# An antibody Fv against an archaeal p60 katanin

## The starting interface

The starting design was an antibody Fv set against the helices of an AAA family ATPase, p60 katanin from Sulfolobaceae, mostly through its heavy chain. All structures and binding effects described here were inferred by computation, not observed in experiments.

Target sequence: MSAQVMLEDMARKYAILAVKADKEGKVDDAITYYKKAIEVLSQIIVLYPESVARTAYEQMINEYKKRISYLEKVLPASSDGSG

Starting design: VH: QVQLVQSGAEVKKPGSSVKVSCKASGGTFELDIFGWVRQAPGQGLEWVGSVIPGLGSTNYARKFQGRVTITADKSSNIAYMELTSLRFEDTAVYYCARLEPVGFDPPYGIFNFVIDVWGQGTTVTVSS VL: QSALTQPPSASGSPGQSVTISCTGTYNDIGNYNSVSWYQQHAGKVPKLMIFEVSKRSSGVPDRFSGSKSGNTASLTVSGLQAEDEADYYCSSSEDYDIALVFGGGTKLTVL

A model of the two together, with the target as the first chain:
């Protein structure tokens, strides 16, 4: 298994955990796993800049960043409540 | 090189419970997803349910809702399936499985899963 | 109990081609490329053969191929050999609920 395939596998697993946490309302877990997925996808782009899949990686990164930004803004956070 | 090793065969009476274990090695247990599939004698494969050890999230097939509990112990890398109120028709080989996601979908994506690693199976016989 | 329908049996002579069908719904097969195929020899654990409709799992010979049309996926075994005699199951993923659906299985006999 190539290094690119191993990194894709890791990114996929983080993304699944992020999406599942998000759907379950586990906001902190969702943000954590989206960030980890972005880190791995970014590493793939650095290591394999000519990959035919680069556009797909960049799209995933952008969407996860958008989702993190949304979650951070609407997070009522148990520590932040309505305050 | 993930390997799944299951607990041994069980003979149970109707109305009792069984708990089958599945020890995972060679992978990243917390990041993996595990499922359970059963096969009654001479019958096809039947989905039971899944667990995500990293989140504790489970999904149970409707047929088993209320009778099955699937858990994972991250400290020992063991997944469990417990089936209660056993009936004669619960006689089957029970497989644990690792679900491998295939492909990426854009952002809210639903990943397609396959079973890439199967345990050896645990025969559960419900007999009076 | 399965939403995926397979013929209960199929047969062919050595060297022939056999196609096993798997019919589901738009939400199972028609709209998604989520179909996979598993081979199970008697007394053995199942083995993934085909995933994402047409991709072969590692080590699976190219005489095993998959396709779909509308709501029906097909597994084709060309150049049929004695060791291909087994049960074959199609499967699809549910949406983002982590669950699989299996077809009822097809017993392939090599004559």
């Amino acid at each position: 298994m190539s290094a690119q395939v191993m990194l894709e596998d890791m990114a996929r697993k983080y993304a699944i955990l992020a999406v599942k946490a998000d759907k379950e309302g586990k906001v902190d877990d969702a943000i954590t796993y989206y960030k980890k997925a972005i880190e791995v996808l970014s590493q793939i782009i650095v290591l394999y800049p000519e990959s035919v899949a680069r556009t797909a990686y960049e799209q995933m990164i952008n969407e996860y960043k958008k989702r993190i930004s949304y979650l951070e803004k609407v997070l009522p956070a148990s520590s932040d409540g309505s305050g | 090189q993930v390997q799944l090793v299951q607990s041994g065969a069980e003979v149970k009476k109707p109305g009792s419970s069984v708990k089958v274990s599945c020890k995972a090695s060679g992978g990243t247990f917390e990041l993996d997803i595990f499922g359970w599939v059963r096969q009654a004698p001479g019958q096809g494969l039947e989905w039971v349910g899944s667990v995500i050890p990293g989140l504790g999230s489970t999904n149970y097939a409707r047929k088993f809702q209320g009778r099955v509990t699937i858990t994972a112990d991250k400290s020992s890398n063991i997944a469990y399936m417990e089936l209660t109120s056993l009936r004669f028709e619960d006689t089957a080989v029970y497989y644990c499985a690792r679900l491998e996601p295939v492909g990426f979908d854009p952002p809210y994506g639903i990943f397609n899963f396959v079973i890439d690693v199967w345990g050896q199976g645990t025969t559960v016989t419900v007999s009076s | 109990q399965s939403a995926l329908t397979q013929p209960p049996s199929a047969s062919g002579s050595p060297g022939q081609s056999v196609t096993i069908s798997c019919t589901g719904t738009y939400n199972d097969i028609g709209n998604y490329n989520s179909v996979s195929w598993y081979q199970q020899h008697a007394g053995k654990v199942p083995k993934l053969m085909i995933f994402e409709v047409s991709k072969r799992s590692s080590g699976v010979p190219d005489r095993f191929s998959g396709s779909k049309s509308g709501n029906t996926a097909s597994l084709t075994v060309s150049g049929l050999q004695a060791e291909d005699e087994a049960d074959y199951y199609c499967s699809s993923s549910e949406d983002y609920d982590i669950a699989l659906v299996f077809g009822g299985g097809t017993k392939l006999t090599v004559l």

Numbering is sequential along each chain. H: and L: mark the antibody's heavy and light chains, and unprefixed residues belong to the target.

CDR-H1 lay against Lys13 and Tyr14, while CDR-H2 covered Leu17, Lys20 and their neighbours. CDR-H3 crossed Arg12 and Ile16 to reach Glu63 and Tyr64, and CDR-L3 met Lys23. Each mutant was built on, and compared with, the best design so far, called the baseline.

## CDR-H2 and the CDR3 loops

The first mutant was H:I52V/L99V. H:Ile52 had packed against Leu17 and Lys20, while H:Leu99 had no stable contact. In silico, the pair left affinity about the same, and the baseline stayed. The shorter H:Val52 reached only Lys20, suggesting that its Leu17 contact was dispensable.

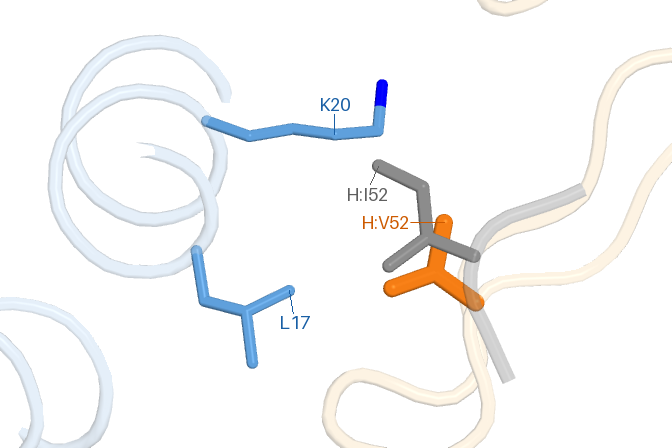
H:I52V beside Leu17 and Lys20, with the old side chain gray, the new one orange and target residues blue. Here and below, any dashes link polar atoms that lie close in one sampled model; a bond that most other predictions lack is treated as absent in the text.

H:F113Y/L:Y96F added a hydroxyl to a ring that had grazed Ile16 and removed one from a ring resting on Lys23. Predicted affinity fell relative to the baseline. The mutant could not be placed reliably on the target, so neither mutation could be singled out.

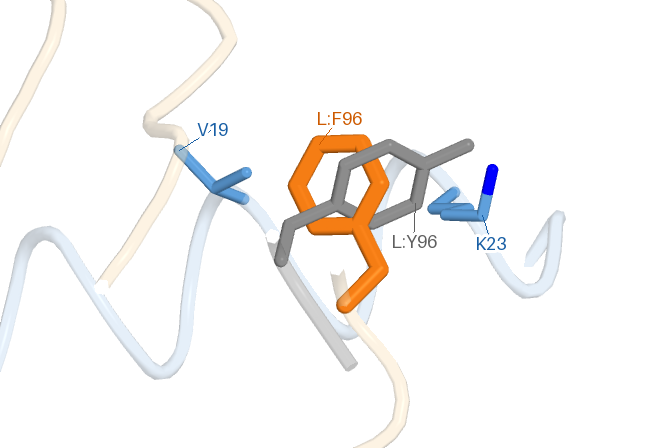
L:Y96F with Val19 and Lys23.

H:L55A/P107A/L:Y96R changed three contact residues. H:Leu55 had nestled among Leu17, Lys20, Ala21, Asp29 and Tyr33, its backbone hydrogen-bonded to Lys26. H:Pro107 had touched Glu63 and Tyr64, and L:Tyr96 had touched Lys23. The computed effect on affinity was strongly detrimental, with no dependable pose. Alanine may have underfilled the leucine's site, and arginine may have repelled Lys23.

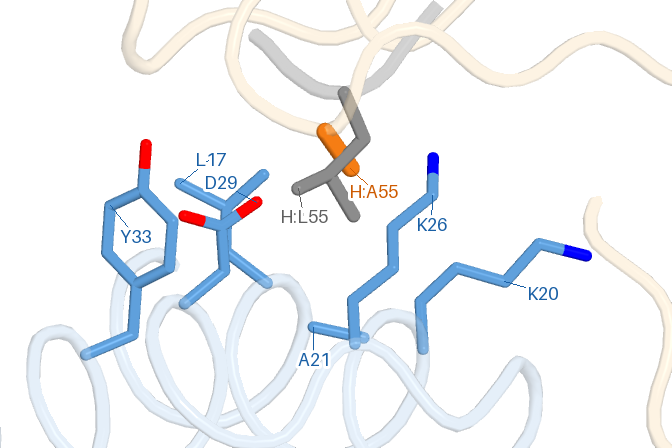
H:L55A among Leu17, Lys20, Ala21, Lys26, Asp29 and Tyr33.

In H:S57G/F111Y, the serine had hydrogen-bonded to Glu24 and the phenylalanine had leaned on Ile16. Modelling indicated much lower affinity and left the placement uncertain. Glycine has no hydroxyl to offer Glu24, while tyrosine's may have been unwelcome near nonpolar Ile16.

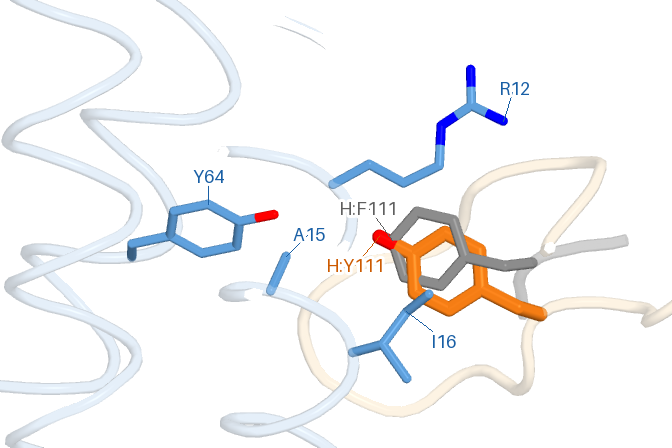
H:F111Y with Arg12, Ala15, Ile16 and Tyr64.

H:P101I/F104H replaced a proline lying on Arg12 and Ile16 and a phenylalanine lying on Arg12. Predicted affinity dropped sharply, and no trustworthy pose emerged. Proline restricts the backbone, so its loss may have loosened the loop, and histidine offers less hydrophobic surface than phenylalanine.

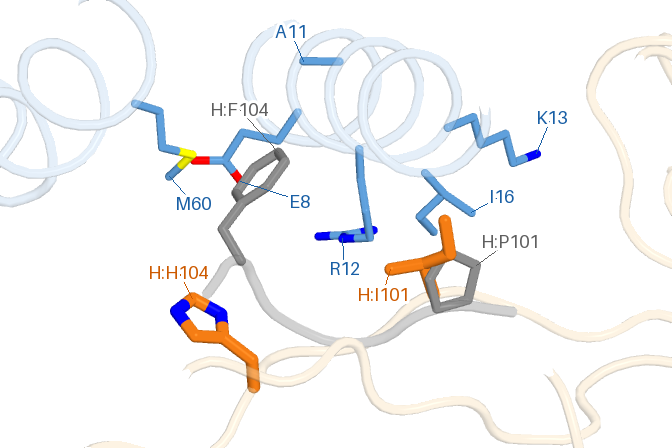
Overlay of H:P101I/F104H near Arg12, Lys13, Ile16 and Met60.

H:L55F/F104Y enlarged the leucine between Leu17 and Tyr33 and the ring on Arg12. The expected effect on affinity was severely detrimental, and the binding geometry was unresolved. With both smaller and larger replacements faring poorly, H:Leu55 may have been a close fit, though neither was tested alone.

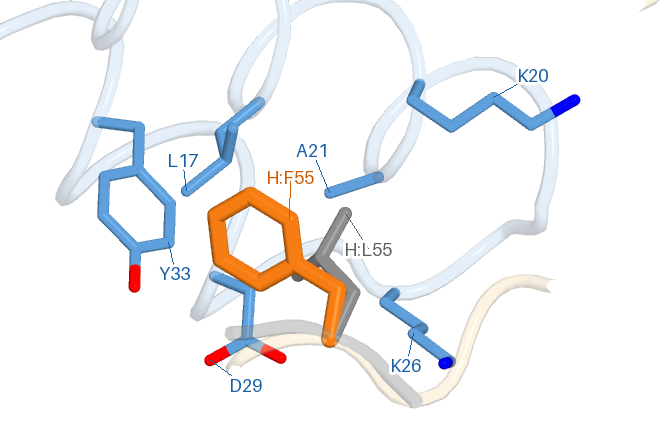
Overlay of H:L55F among Leu17, Lys20, Ala21, Asp29 and Tyr33.

## CDR-H1, CDR-H3 and CDR-L3

H:L31F/S57D/G103N altered a leucine against Lys13 and Tyr14, the serine bonded to Glu24, and a glycine without lasting contact. In silico, affinity was greatly reduced, and no pose was convincing. Aspartate probably repelled Glu24, although the added bulk at the other positions could also have mattered.

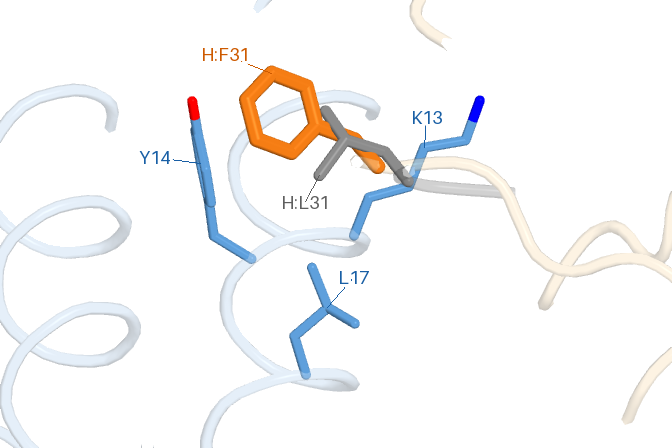
H:L31F beside Lys13, Tyr14 and Leu17.

H:F113M/L:Y96N removed the rings that had brushed Ile16 and rested on Lys23. Computed affinity fell far below the baseline's. Without a credible pose, and with both positions again changed together, the cause remained open.

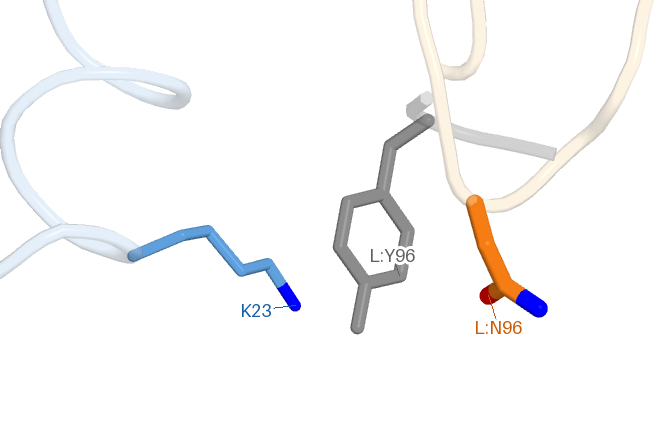
Overlay of L:Y96N near Lys23.

In H:P107I/Y108D, the proline had sat against Glu63 and Tyr64, while the tyrosine had no regular partner. The predicted effect on affinity was beneficial, and this mutant became the baseline. H:Ile107 held no stable contact and H:Asp108 only skimmed Lys23, so the contacts did not explain the gain. The loop may have adopted a more suitable shape.

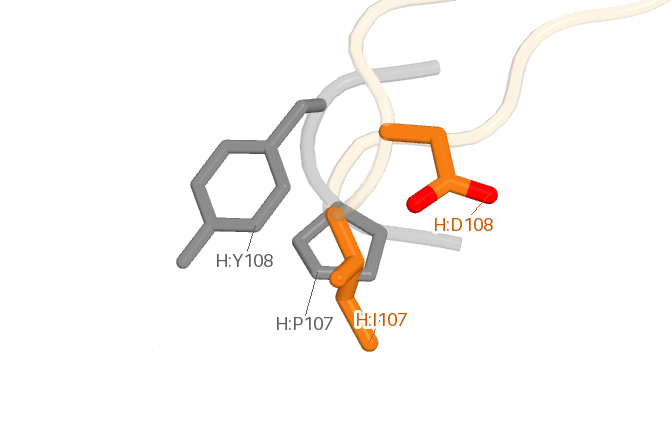
Overlay of H:P107I/Y108D, with no target residue close enough to draw.

H:L31E/P101Y changed the leucine on Lys13 and Tyr14 and the proline, which now touched only Ile16. Modelling pointed to much weaker affinity, with no reliable placement. Glutamate could in principle pair with Lys13, but losing the leucine's packing or the proline's rigidity may have cost more.

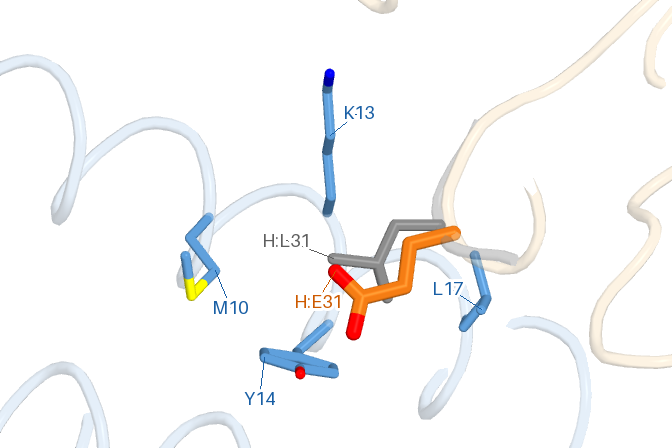
Overlay of H:L31E near Met10, Lys13, Tyr14 and Leu17.

H:D105I/L:E94A removed two acidic side chains, neither in sustained contact with the target. Predicted affinity fell steeply, and the pose became uncertain. No lost side-chain contact accounted for this.

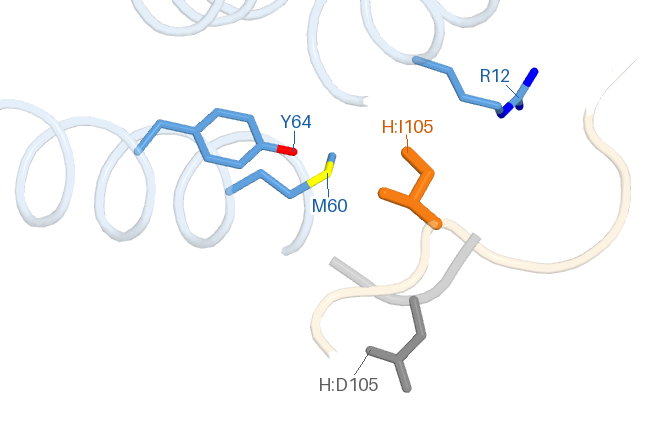
Overlay of H:D105I near Arg12, Met60 and Tyr64.

Next came H:E100K/D105I/L:Y96S. H:Glu100 had sat close to the like-charged Asp9, H:Asp105 had no stable partner, and the backbone of L:Tyr96 had bonded to Lys20. The modelled effect on affinity was beneficial, and all three mutations entered the baseline.

H:Lys100 formed a salt bridge with Asp9. H:Ile105 packed against Ala15 and Ile16, its backbone bonded to Tyr64, while L:Ser96 just grazed Lys23. Elsewhere, the backbone of H:Gly103 bonded to Arg12, H:Phe104 moved from Ala15 to Met60, and H:Ile107 gained Tyr34, though two hydrogen bonds to Tyr33 disappeared. Turning repulsion into attraction and covering nonpolar surface plausibly both helped. However, H:D105I had also been in the previous mutant, so it was no guarantee of a gain.

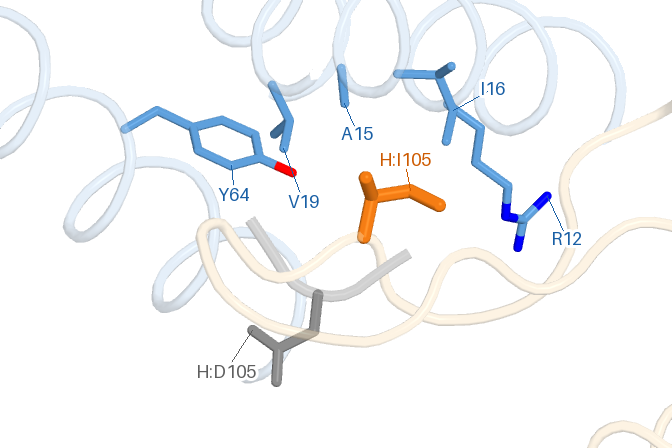
Overlay of H:D105I with Arg12, Ala15, Ile16, Val19 and Tyr64.

H:F104V/I107Y replaced the ring on Met60 and an isoleucine now contacting Tyr34, Glu63, Tyr64 and Arg67. In silico, the pair lowered affinity. H:Val104 lost hold of the target, and H:Tyr107 kept only Glu63 while adding a hydrogen bond to Gln59. H:Ile105 also lost its Ile16 packing and Tyr64 bond. Although a repulsion between H:Asp108 and Glu63 disappeared, the lost packing apparently mattered more.

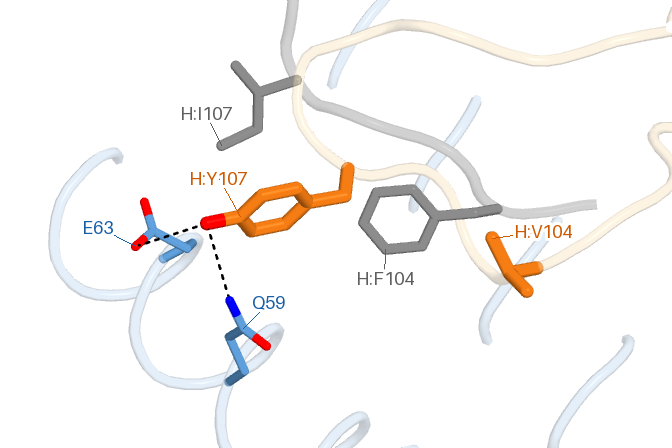
Overlay of H:F104V/I107Y with Gln59 and Glu63.

## The loops flanking CDR-H3

In H:I52V/G54A, the isoleucine had packed against Leu17 and Lys20, and the glycine had brushed Tyr33. Predicted affinity rose, making this the baseline. H:Ala54 now packed against Leu17, which H:Val52 only grazed. The backbone of H:Gly109 gained a bond to Lys23, while H:Leu31 lost Lys13. Since H:I52V had appeared in a neutral mutant, the alanine's methyl group was the likelier contributor, though it was never isolated.

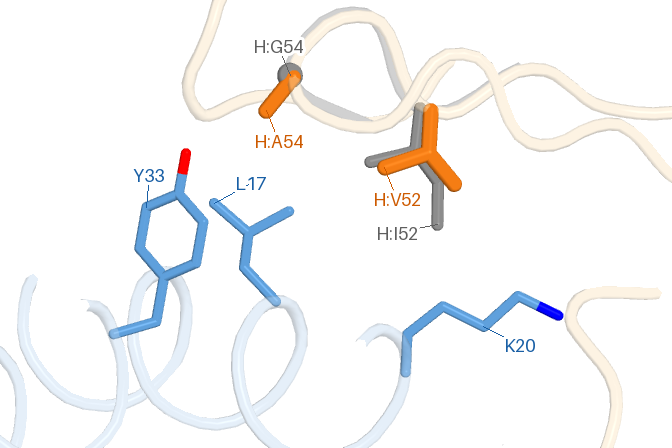
H:I52V/G54A with Leu17, Lys20 and Tyr33.

H:D32L/F111L changed an aspartate salt-bridged to Lys13 and a ring spanning Ile16, Val19, Lys20 and Lys23. The computed effect on affinity was detrimental. H:Leu32 found no steady partner, and H:Leu111 kept only Ile16 and Val19. H:Pro101 picked up Lys13, but backbone bonds to Glu63 and Lys23 vanished. Both the charge pair and the ring's reach along the lysines were probably useful.

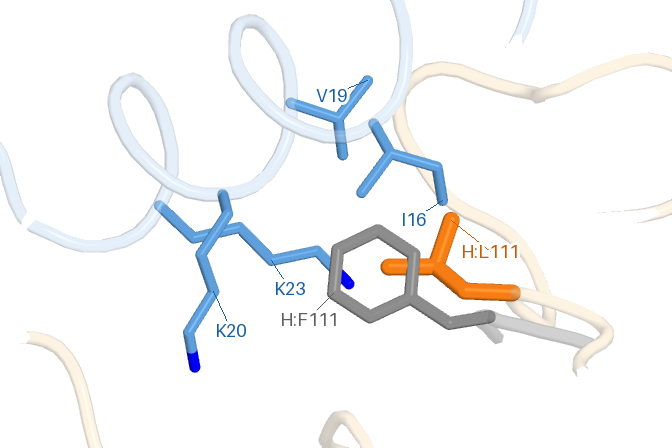
H:F111L with Ile16, Val19, Lys20 and Lys23.

L:D28N/Y32S altered two CDR-L1 residues without stable target contacts. In silico, affinity was essentially unchanged, and the baseline stayed. Neither new residue engaged the target, and the bond from H:Gly109 to Lys23 was lost at no evident cost.

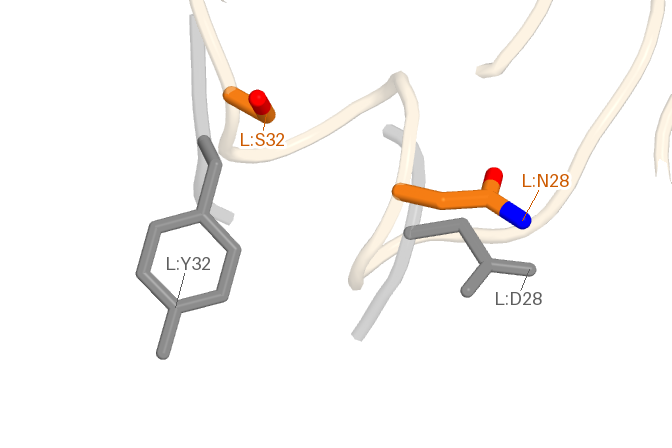
L:D28N/Y32S, with no target residue close enough to draw.

L:Y32S/A99S likewise changed residues that had no lasting hold on the target. Predicted affinity stayed level, and the mutations were not kept. Neither serine made a steady contact, which probably explained their small influence.

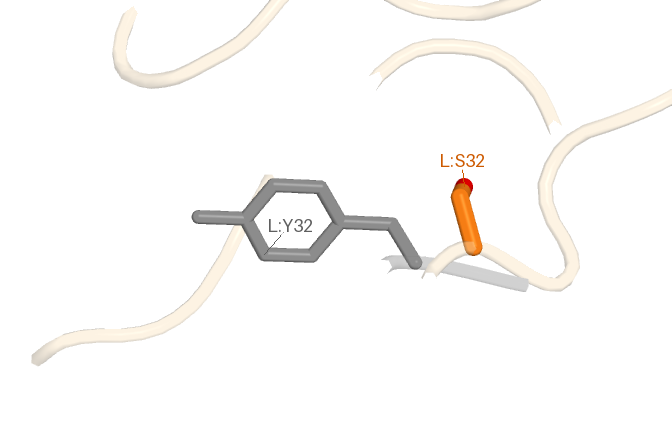
L:Y32S, with no target residue near enough to show.

## The whole interface

The best design carried H:I52V/G54A/E100K/D105I/P107I/Y108D and L:Y96S. Its interface was modelled with confidence, and its predicted affinity was far above that of the start.

Final design: VH: QVQLVQSGAEVKKPGSSVKVSCKASGGTFELDIFGWVRQAPGQGLEWVGSVVPALGSTNYARKFQGRVTITADKSSNIAYMELTSLRFEDTAVYYCARLKPVGFIPIDGIFNFVIDVWGQGTTVTVSS VL: QSALTQPPSASGSPGQSVTISCTGTYNDIGNYNSVSWYQQHAGKVPKLMIFEVSKRSSGVPDRFSGSKSGNTASLTVSGLQAEDEADYYCSSSEDSDIALVFGGGTKLTVL

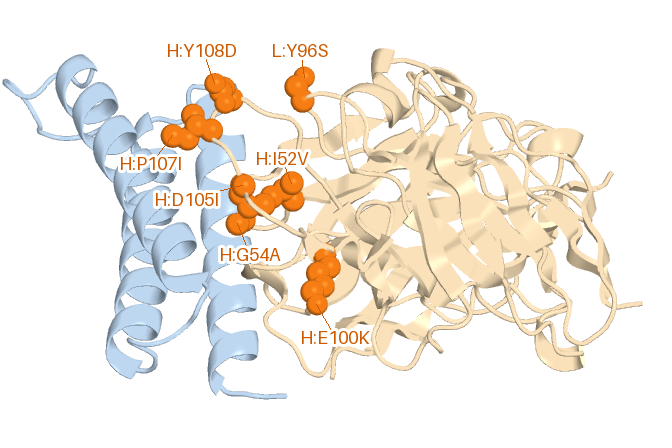
The final complex, with the target pale blue, the binder pale orange and the changed side chains as orange spheres.

The predictions favored hydrophobic coverage of Ala15, Ile16 and Val19, supplied by H:Ile105 and H:Phe111, with H:Pro101 also on Ile16. H:Phe104 covered Met60, and H:Ile107 lay against Tyr34, Tyr64 and Arg67. Along the other edge, they favored a small alanine at H:54 against Leu17, leucine at H:55 against Lys20 and Ala21, and leucine at H:31 against Tyr14.

Complementary polar groups bordered this packing: H:Lys100 for Asp9, H:Asp32 for Lys13, H:Ser57 for Glu24 and L:Asp97 for Lys20. Like charges persisted between H:Arg98 and Lys13 and between H:Asp108 and Glu63, so some mismatch was tolerated.

The predictions argued against resizing H:Leu55, replacing H:Leu31 or H:Pro101, shrinking or adding polarity to H:Phe104 or H:Phe111, and removing the partners of Lys13 or Glu24. The CDR-L1 mutations offered little. Because every mutant combined mutations, these preferences remained inferences about the individual positions.